Designing a nanobody against an Fe-S metabolism associated domain protein

The target, from Microbacteriaceae, has the sequence: MEECQSPVFMFVEVVDGDVHVHAQAPAEAPTSRGFASILAQGLEGLPAEEVLAVPDDYPSTIGLDAAVSPLRMRGMTAMLGRVKRQVRERLAG

The starting binder is a 124-residue nanobody: QVQLQESGGGLEQAGDSLRLSCAASGLGFPFRAVGWFRQAPGKEREFVAYITGFVKTTYYTNSVKGRFTISRDNAKNTVYLQMNSLKPEDTAVYYCARLSTIHSRDLVSVVDYWGQGTQVTVSS

Modelled complex:
């Protein structure tokens, strides 16, 4: 549901088993832009299996839930889920 | 910015055990492989072991296989090196390091962040 409230563009490629993440977020959403940058830079070039192994609740595991609203936290979780879903789609074919 | 801090070094007798810890900070830490490297006096820094992010695949240099075990606790942002059956030739400064890739025959050349090092000394 809350995924529709995120203005973040996320496009994922898998080339020879390695993940490439392209992300854009508007300037008026700095928390979303910050997390999108973390995902794009942090996951770039990793094997697909490493990306899929990232816990779905990764934003909570690094303590972001204390600094952001529940709506923003759901958006960050959804961004990671979108990356992982695109990876699975690219692997399937 | 990734920061790595080793601890747990010390003086041990041959045959003893020691556990090193590497505390990491920085967002995105659990994504990348982390390794242990060591540098003995007068020698080049050499690879010891690595563990990958969430899959946790491990790899060891031949001289430590069966004696050393690398592990990680991503909730604590910490990587461990359990060093059993220590030998005098294990004497070195041990460095924690983040690897930009594991696809290299020269793992030292692909380190993007080094820790400060912790001294391990094994007497006979």
């Amino acid at each position: 549901m809350e995924e529709c409230q995120s203005p973040v563009f996320m496009f994922v490629e898998v080339v020879d088993g390695d993940v490439h993440v392209h992300a854009q977020a508007p300037a008026e959403a700095p928390t979303s832009r910050g997390f999108a940058s973390i995902l794009a830079q942090g996951l770039e070039g990793l094997p697909a299996e490493e990306v899929l192994a990232v816990p779905d609740d990764y934003p909570s595991t690094i303590g972001l839930d204390a600094a952001v609203s529940p709506l923003r936290m759901r958006g960050m979780t959804a961004m990671l889920g979108r990356v992982k879903r695109q990876v699975r789609e690219r692997l399937a074919g | 910015q990734v920061q790595l801090q080793e601890s747990g070094g010390g003086l041990e007798q041959a045959g003893d055990s020691l556990r090193l810890s590497c505390a990491a900070s920085g967002l995105g830490f659990p994504f990348r492989a982390v390794g242990w490297f060591r540098q003995a006096p007068g020698k080049e820094r050499e690879f010891v072991a690595y563990i990958t992010g969430f899959v946790k695949t491990t790899y060891y240099t031949n001289s430590v296989k069966g004696r050393f075990t690398i592990s990680r606790d991503n909730a604590k942002n910490t990587v461990y090196l359990q060093m059993n059956s220590l030998k005098p030739e294990d004497t070195a400064v041990y460095y924690c390091a983040r690897l930009s890739t594991i696809h290299s025959r020269d793992l030292v050349s692909v380190v993007d962040y080094w820790g400060q090092g912790t001294q391990v000394t094994v007497s006979s």

The site on the target combines helical residues (I38, Q41, G42, L43, E49, E50, A53, Y58, I62), loop residues (D16, G17, E44 to P47, V54, P55) and the strand residue D18. At the start, the binder's CDR1 lies near target residues 41 to 46 and Y58, and its CDR2 near target E49 to P55. Numbering runs sequentially along each chain, without an antibody scheme.

Every structure and binding effect described here is predicted by computer, not measured. Each mutant carries replacements in the binder and is compared with the parent, the best design up to that point.

The mutant G28->L/F54->V is predicted to strengthen binding. Binder G28 offers only a backbone hydrogen bond to target Y58, whereas leucine rests against target I38, Q41 and G42, and binder P30 now makes the bond to Y58. In CDR2, valine keeps the backbone bond to target E50 but no longer reaches target P55. New nonpolar contact at 28 could outweigh that loss, although the pair does not separate the effects. This mutant becomes the parent.

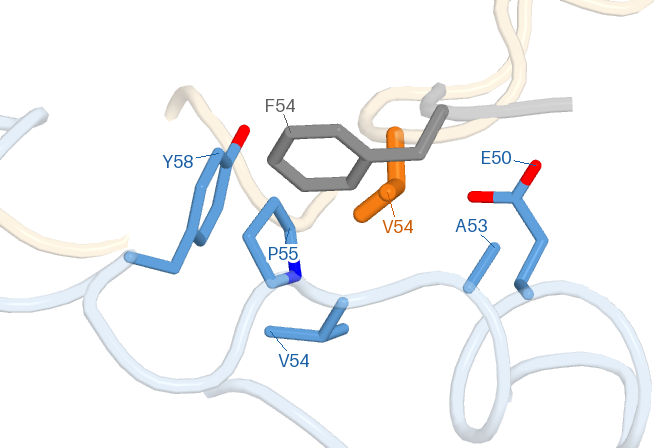
F54->V beside target E50, A53, V54, P55 and Y58, with the old side chain gray, the new one orange and target residues blue. In every panel, a dashed line is a polar contact in that particular model; the discussion ignores those that don't recur across predictions.

P30->V/R32->K/V34->M also strengthens predicted binding. In CDR1, valine keeps proline's contacts with target Y58 and I62, and lysine, like arginine, hydrogen bonds to the backbone of target Q41, G42 and E44. Neither residue at 34 has lasting contact with the target. These unchanged contacts do not explain the gain. All three replacements carry forward.

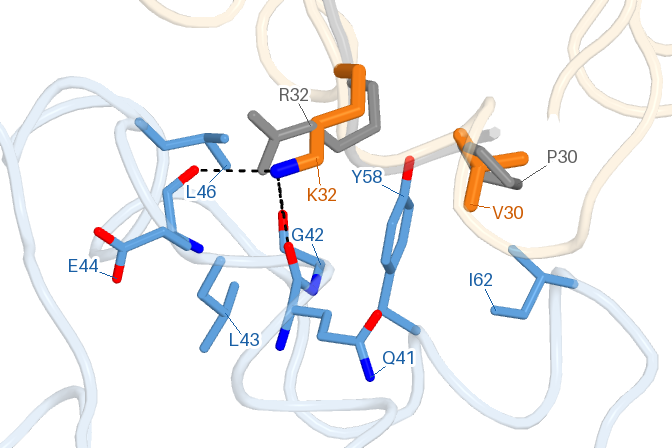
R32->K and P30->V with target Q41, G42, E44, Y58 and I62.

Restoring phenylalanine with V54->F is predicted to strengthen binding greatly. The ring keeps contact with target A53 and V54 and trades Y58 for P55. Nearby, binder F31 regains target V54, G53 its backbone bond to target E50, and V55 its contact with target E49, while V30 draws away from target Y58 and I62. The larger, flat side chain probably seats CDR2 better on this nonpolar patch, which suggests that the first mutant gained despite its valine. The mutant is adopted as the parent.

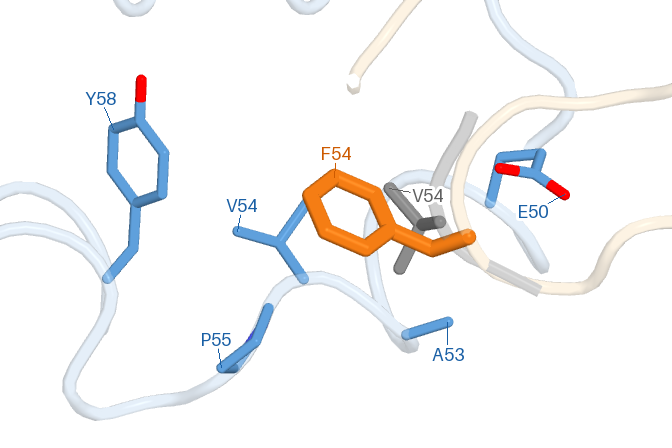
V54->F with target E50, A53, V54, P55 and Y58.

For L28->H/F31->Y/S100->A, predicted binding is much weaker. In the parent, L28 lies against target Q41 and G42, F31 sits among target I38, G42, L43, V54 and Y58, and S100 in CDR3 only grazes the target. The mutant cannot be placed reliably, so its contacts are unknown. Adding polar groups at two nonpolar positions is a plausible cause. The parent stays.

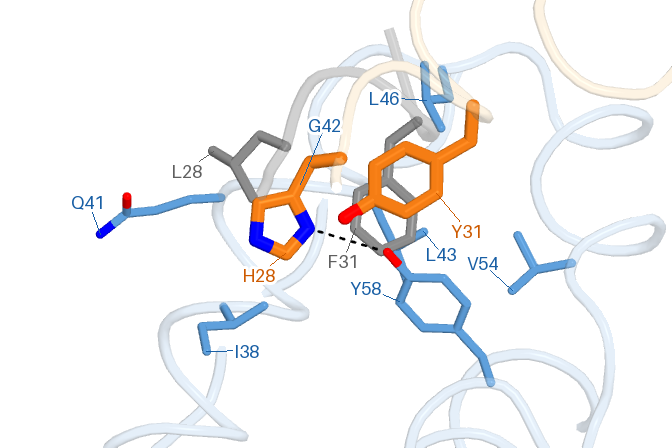
F31->Y and L28->H with target I38, Q41, G42, L43, V54 and Y58.

L27->G is predicted to weaken binding sharply. The leucine only brushes target I38, Y58 and I62, and glycine makes no stable contact, while binder V30 and F54 actually gain contact with target Y58. So small a change at the interface hardly accounts for the result. Leucine may help hold CDR1 in shape, where glycine would loosen it, and L27 is retained.

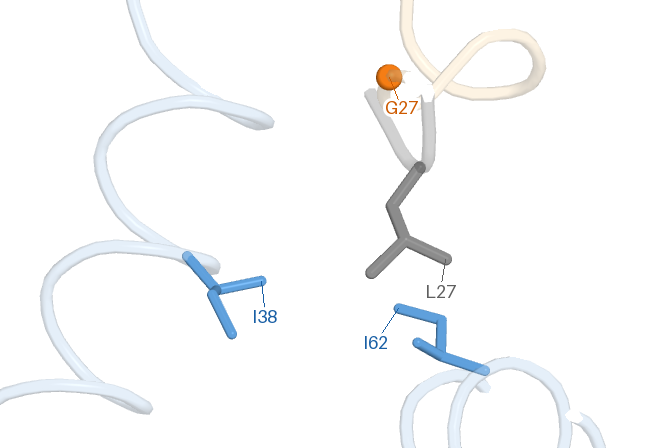
L27->G near target I38 and I62.

With V55->A, predicted binding weakens. Alanine preserves the backbone hydrogen bond to target E50 but loses valine's side-chain contact with target E49 and E50. Glutamate has a nonpolar stem beneath its charged tip, and a lone methyl group is probably too short to cover it. New contact between binder F54 and target Y58 does not compensate, so valine stays.

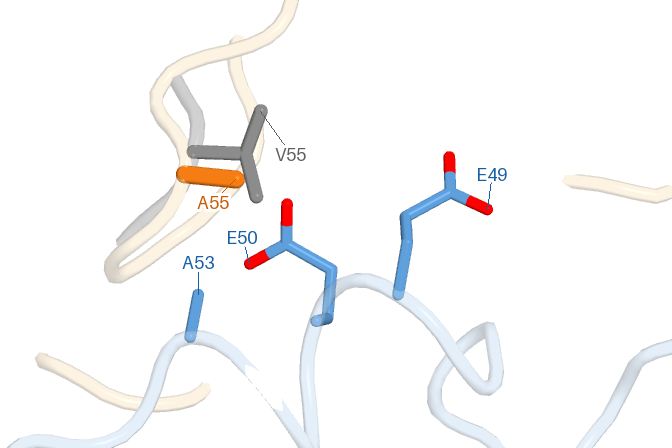
V55->A with target E49, E50 and A53.

The pair V30->T/F54->E is predicted to weaken binding considerably. Threonine, like valine, just skims target Y58. Glutamate keeps the backbone bond to target E50 and touches target A53 and V54, but loses P55, and binder H103 loses target P47. A carboxylate on a nonpolar patch beside the acidic E50 is likely to be costly, though the pair does not isolate it. Neither replacement is kept.

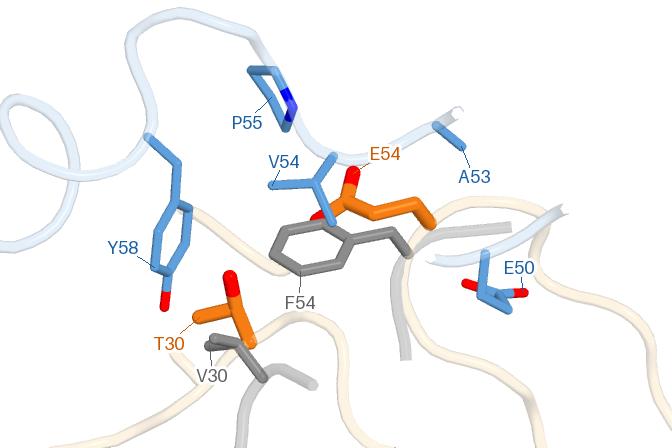
F54->E and V30->T with target E50, A53, V54, P55 and Y58.

Predicted binding falls steeply with V30->I/V55->F/S100->G. Binder V30 and S100 are marginal to the parent's interface, while V55 fits against target E49 and E50. No dependable model of the mutant complex emerges. A phenyl ring may be too bulky at 55, or glycine may loosen CDR3, and the parent is unchanged.

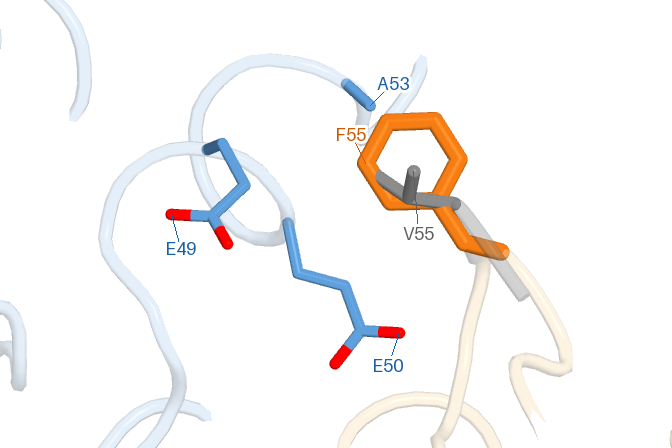
V55->F with target E49, E50 and A53.

K32->I/T52->Y is expected to weaken binding severely. The parent's K32 donates hydrogen bonds to the target backbone at Q41, G42 and E44, where a helix gives way to a loop, and T52 bonds to target E50. Isoleucine has no side-chain donor, and tyrosine carries its hydroxyl much farther out than threonine does. Both anchors are probably disturbed, but the mutant's placement is too uncertain to tell. It is set aside.

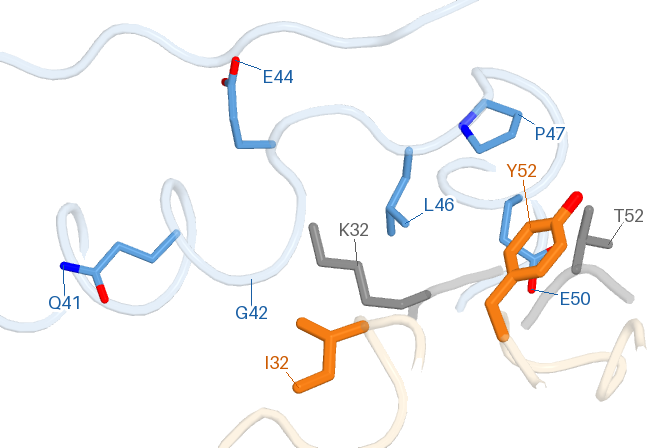
K32->I and T52->Y with target Q41, G42, E44 and E50.

T52->G alone is predicted to weaken binding greatly. Threonine both hydrogen bonds to target E50 and nestles against it, whereas glycine is scarcely in contact. This single replacement shows that the side chain matters in the model, probably because its short hydroxyl meets the carboxylate, and perhaps because it also steadies CDR2. Threonine remains.

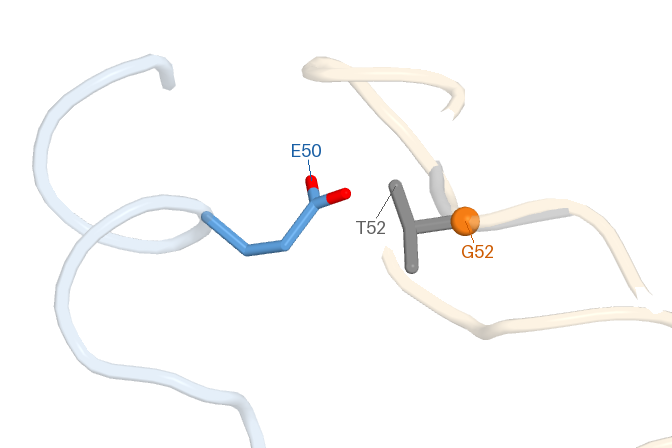
T52->G beside target E50.

The mutant L28->Y/H103->F has much weaker predicted binding. Tyrosine keeps leucine's contacts with target Q41 and G42 and adds I38. In CDR3, phenylalanine lies against target G17, D18 and P47 just as histidine does, but cannot make its hydrogen bond to D18. Leaving a nonpolar ring against that carboxylate is a likely penalty, although tyrosine may contribute too. Both are dropped.

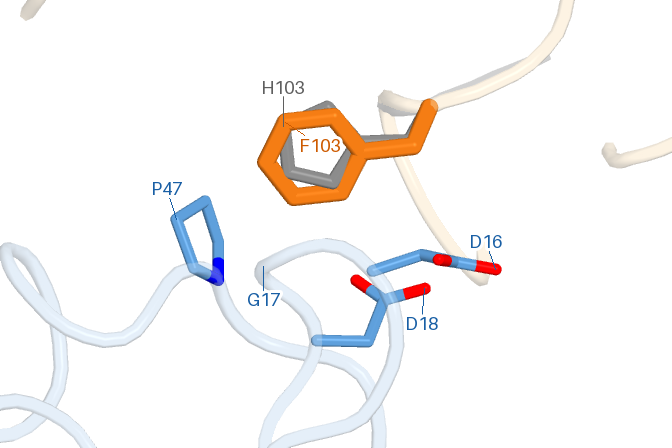
H103->F with target D16, G17, D18 and P47.

G53->R/F54->W/T57->S is predicted to weaken binding markedly. Arginine keeps glycine's backbone bond to target E50 without adding a salt bridge, and serine loses a faint contact with target E49. Tryptophan covers more than phenylalanine, extending to target E50 and T61, but binder F31 loses target V54 and T52 sits less snugly against target E50. The added bulk may displace its neighbours. The parent stands.

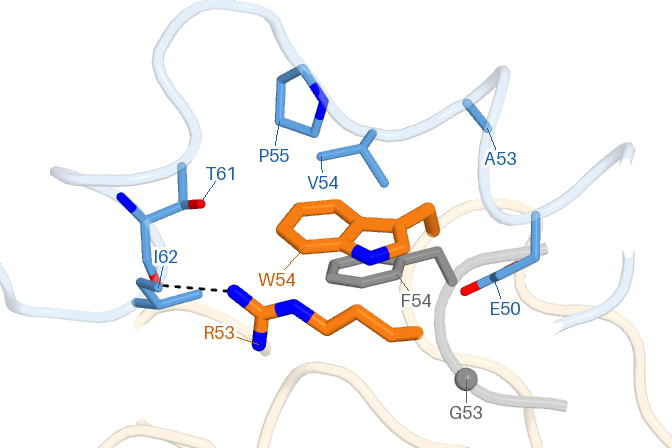
F54->W and G53->R with target E50, A53, V54, P55 and T61.

Three conservative-looking replacements, F31->Y/K32->R/H103->Y, weaken predicted binding substantially. The binder shifts on the target. Y31 loses target I38 and V54 while gaining L46, and R32 lacks lysine's bond to target G42. Y103 only grazes target P47, and both it and binder T101 lose their hydrogen bonds to target D18. Since earlier parents carry R32, the tyrosines are the stronger suspects, but none of the three is isolated or kept.

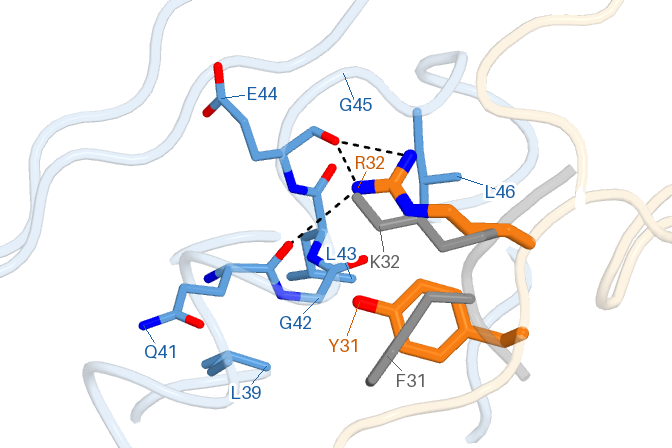
F31->Y and K32->R with target Q41, G42, L43, E44 and L46.

G53->P/V55->L is predicted to weaken binding. Proline touches target L46 but, having no backbone NH, gives up glycine's hydrogen bond to target E50. Leucine keeps valine's contacts and adds target A53, while binder F31 loses target V54. The extra nonpolar contact apparently fails to repay these losses, and the parent is retained.

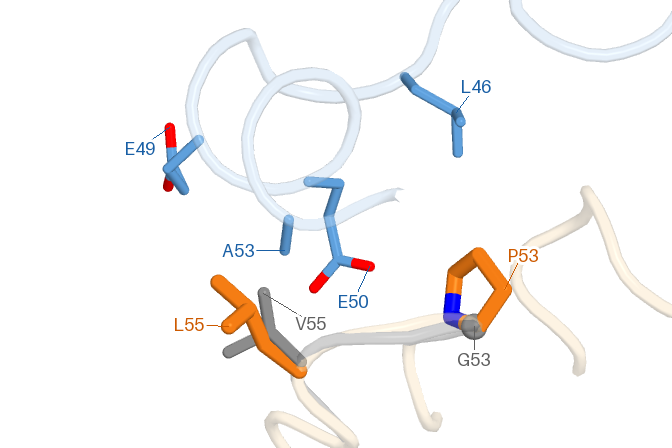
V55->L and G53->P with target L46, E49, E50 and A53.

With T52->R/F54->Y comes a large drop in predicted binding. Arginine exchanges threonine's close contact with target E50 for salt bridges to target E49 and E50, and tyrosine reproduces phenylalanine's contacts. Farther away, binder T101 loses its bond to target D18 and H103 loses target G17. Exposed salt bridges often yield little in water, and the long arginine may unsettle the fit of CDR3. Neither replacement carries forward.

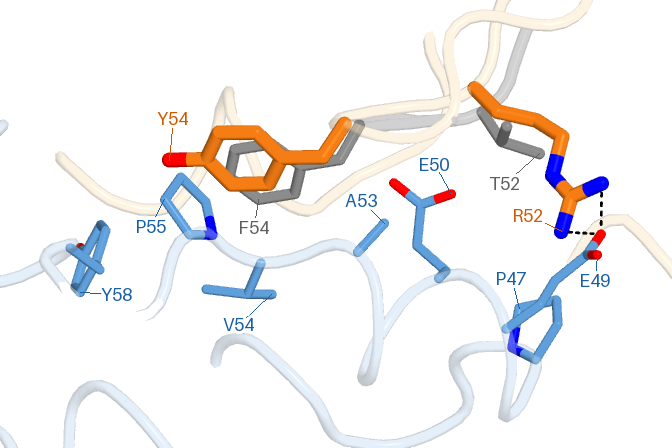
F54->Y and T52->R with target E49, E50, A53, V54 and P55.

V30->W/G53->R/H103->K is predicted to weaken binding heavily. Tryptophan stays at the fringe of target Y58, and arginine again bonds to target E50 only through its backbone. Lysine forms a salt bridge with target D18 and bonds to the backbone of target D16, but gives up histidine's contact with target G17 and P47. Binder K32 also loses its bonds to target Q41 and G42. The new charge pair seems not to offset this disruption, and the mutant is discarded.

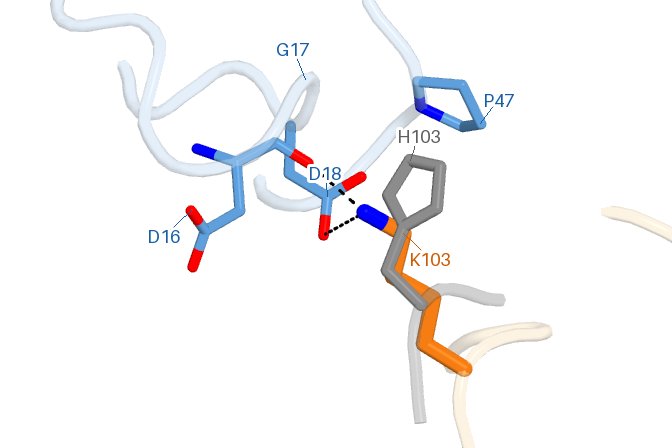
H103->K with target D16, G17, D18 and P47.

For L28->Y/F31->G, the prediction is far weaker binding. Tyrosine touches target G42 but loses Q41. Glycine vacates the space among target I38, G42, L43, V54 and Y58, merely brushing L46. Binder K32 and G53 lose hydrogen bonds to target G42 and E50, respectively. Removing the ring probably costs both nonpolar burial and support for the neighbouring bonds. The parent holds.

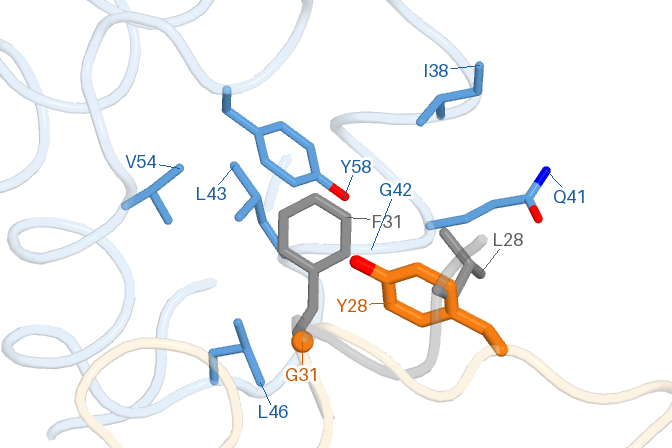
F31->G and L28->Y with target I38, Q41, G42, L43, V54 and Y58.

K32->T/G53->W is predicted to weaken binding drastically. Threonine is probably too short to reach the target backbone at Q41, G42 and E44 as lysine does, and tryptophan may crowd glycine's close approach to target E50. These remain inferences, since the mutant has no trustworthy modelled position. It is not adopted.

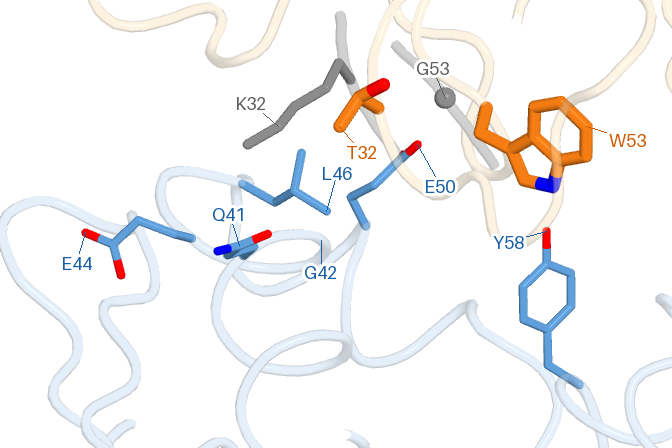
K32->T and G53->W with target Q41, G42, E44 and E50.

The best design overall is the parent produced by V54->F. It differs from the start by G28->L/P30->V/R32->K/V34->M, has a confidently modelled interface and is predicted to bind far more strongly.

Its sequence is: QVQLQESGGGLEQAGDSLRLSCAASGLLFVFKAMGWFRQAPGKEREFVAYITGFVKTTYYTNSVKGRFTISRDNAKNTVYLQMNSLKPEDTAVYYCARLSTIHSRDLVSVVDYWGQGTQVTVSS

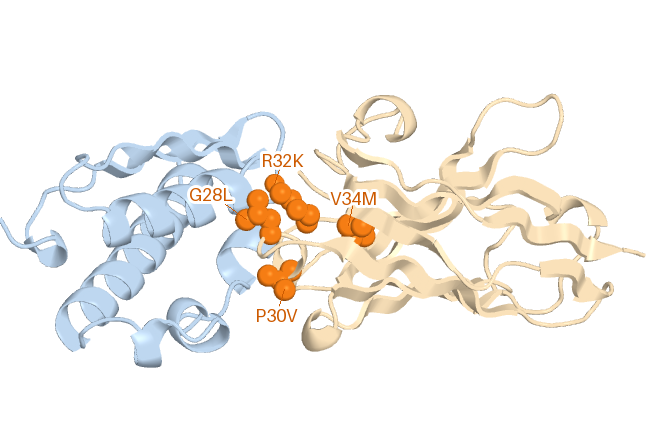
The whole final complex, with the target pale blue, the binder pale orange and side chains that differ from the start as orange spheres.

Against this target, the predictions favor nonpolar contacts flanked by well-placed hydrogen bonds. In CDR1, that means leucine at 28 against target Q41 and G42, phenylalanine at 31 in the hydrophobic patch around target L43, and a long donor such as lysine at 32 for the target backbone. In CDR2, they favor threonine at 52 and glycine at 53 to engage target E50, phenylalanine at 54 over target A53, V54 and P55, and valine at 55 against target E49 and E50. In CDR3, T101 and H103 bond to target D18, while I102 and H103 cover target P47.

Single replacements support L27, T52, F54 and V55 most directly, and the other preferences rest on combinations or modelled contacts. The predictions argue against trimming those side chains, even the peripheral L27. Less directly, they discourage bulk at 52 to 55, added polarity at 31 or 54, and trading a close-fitting neutral residue for a salt bridge merely because the site is acidic.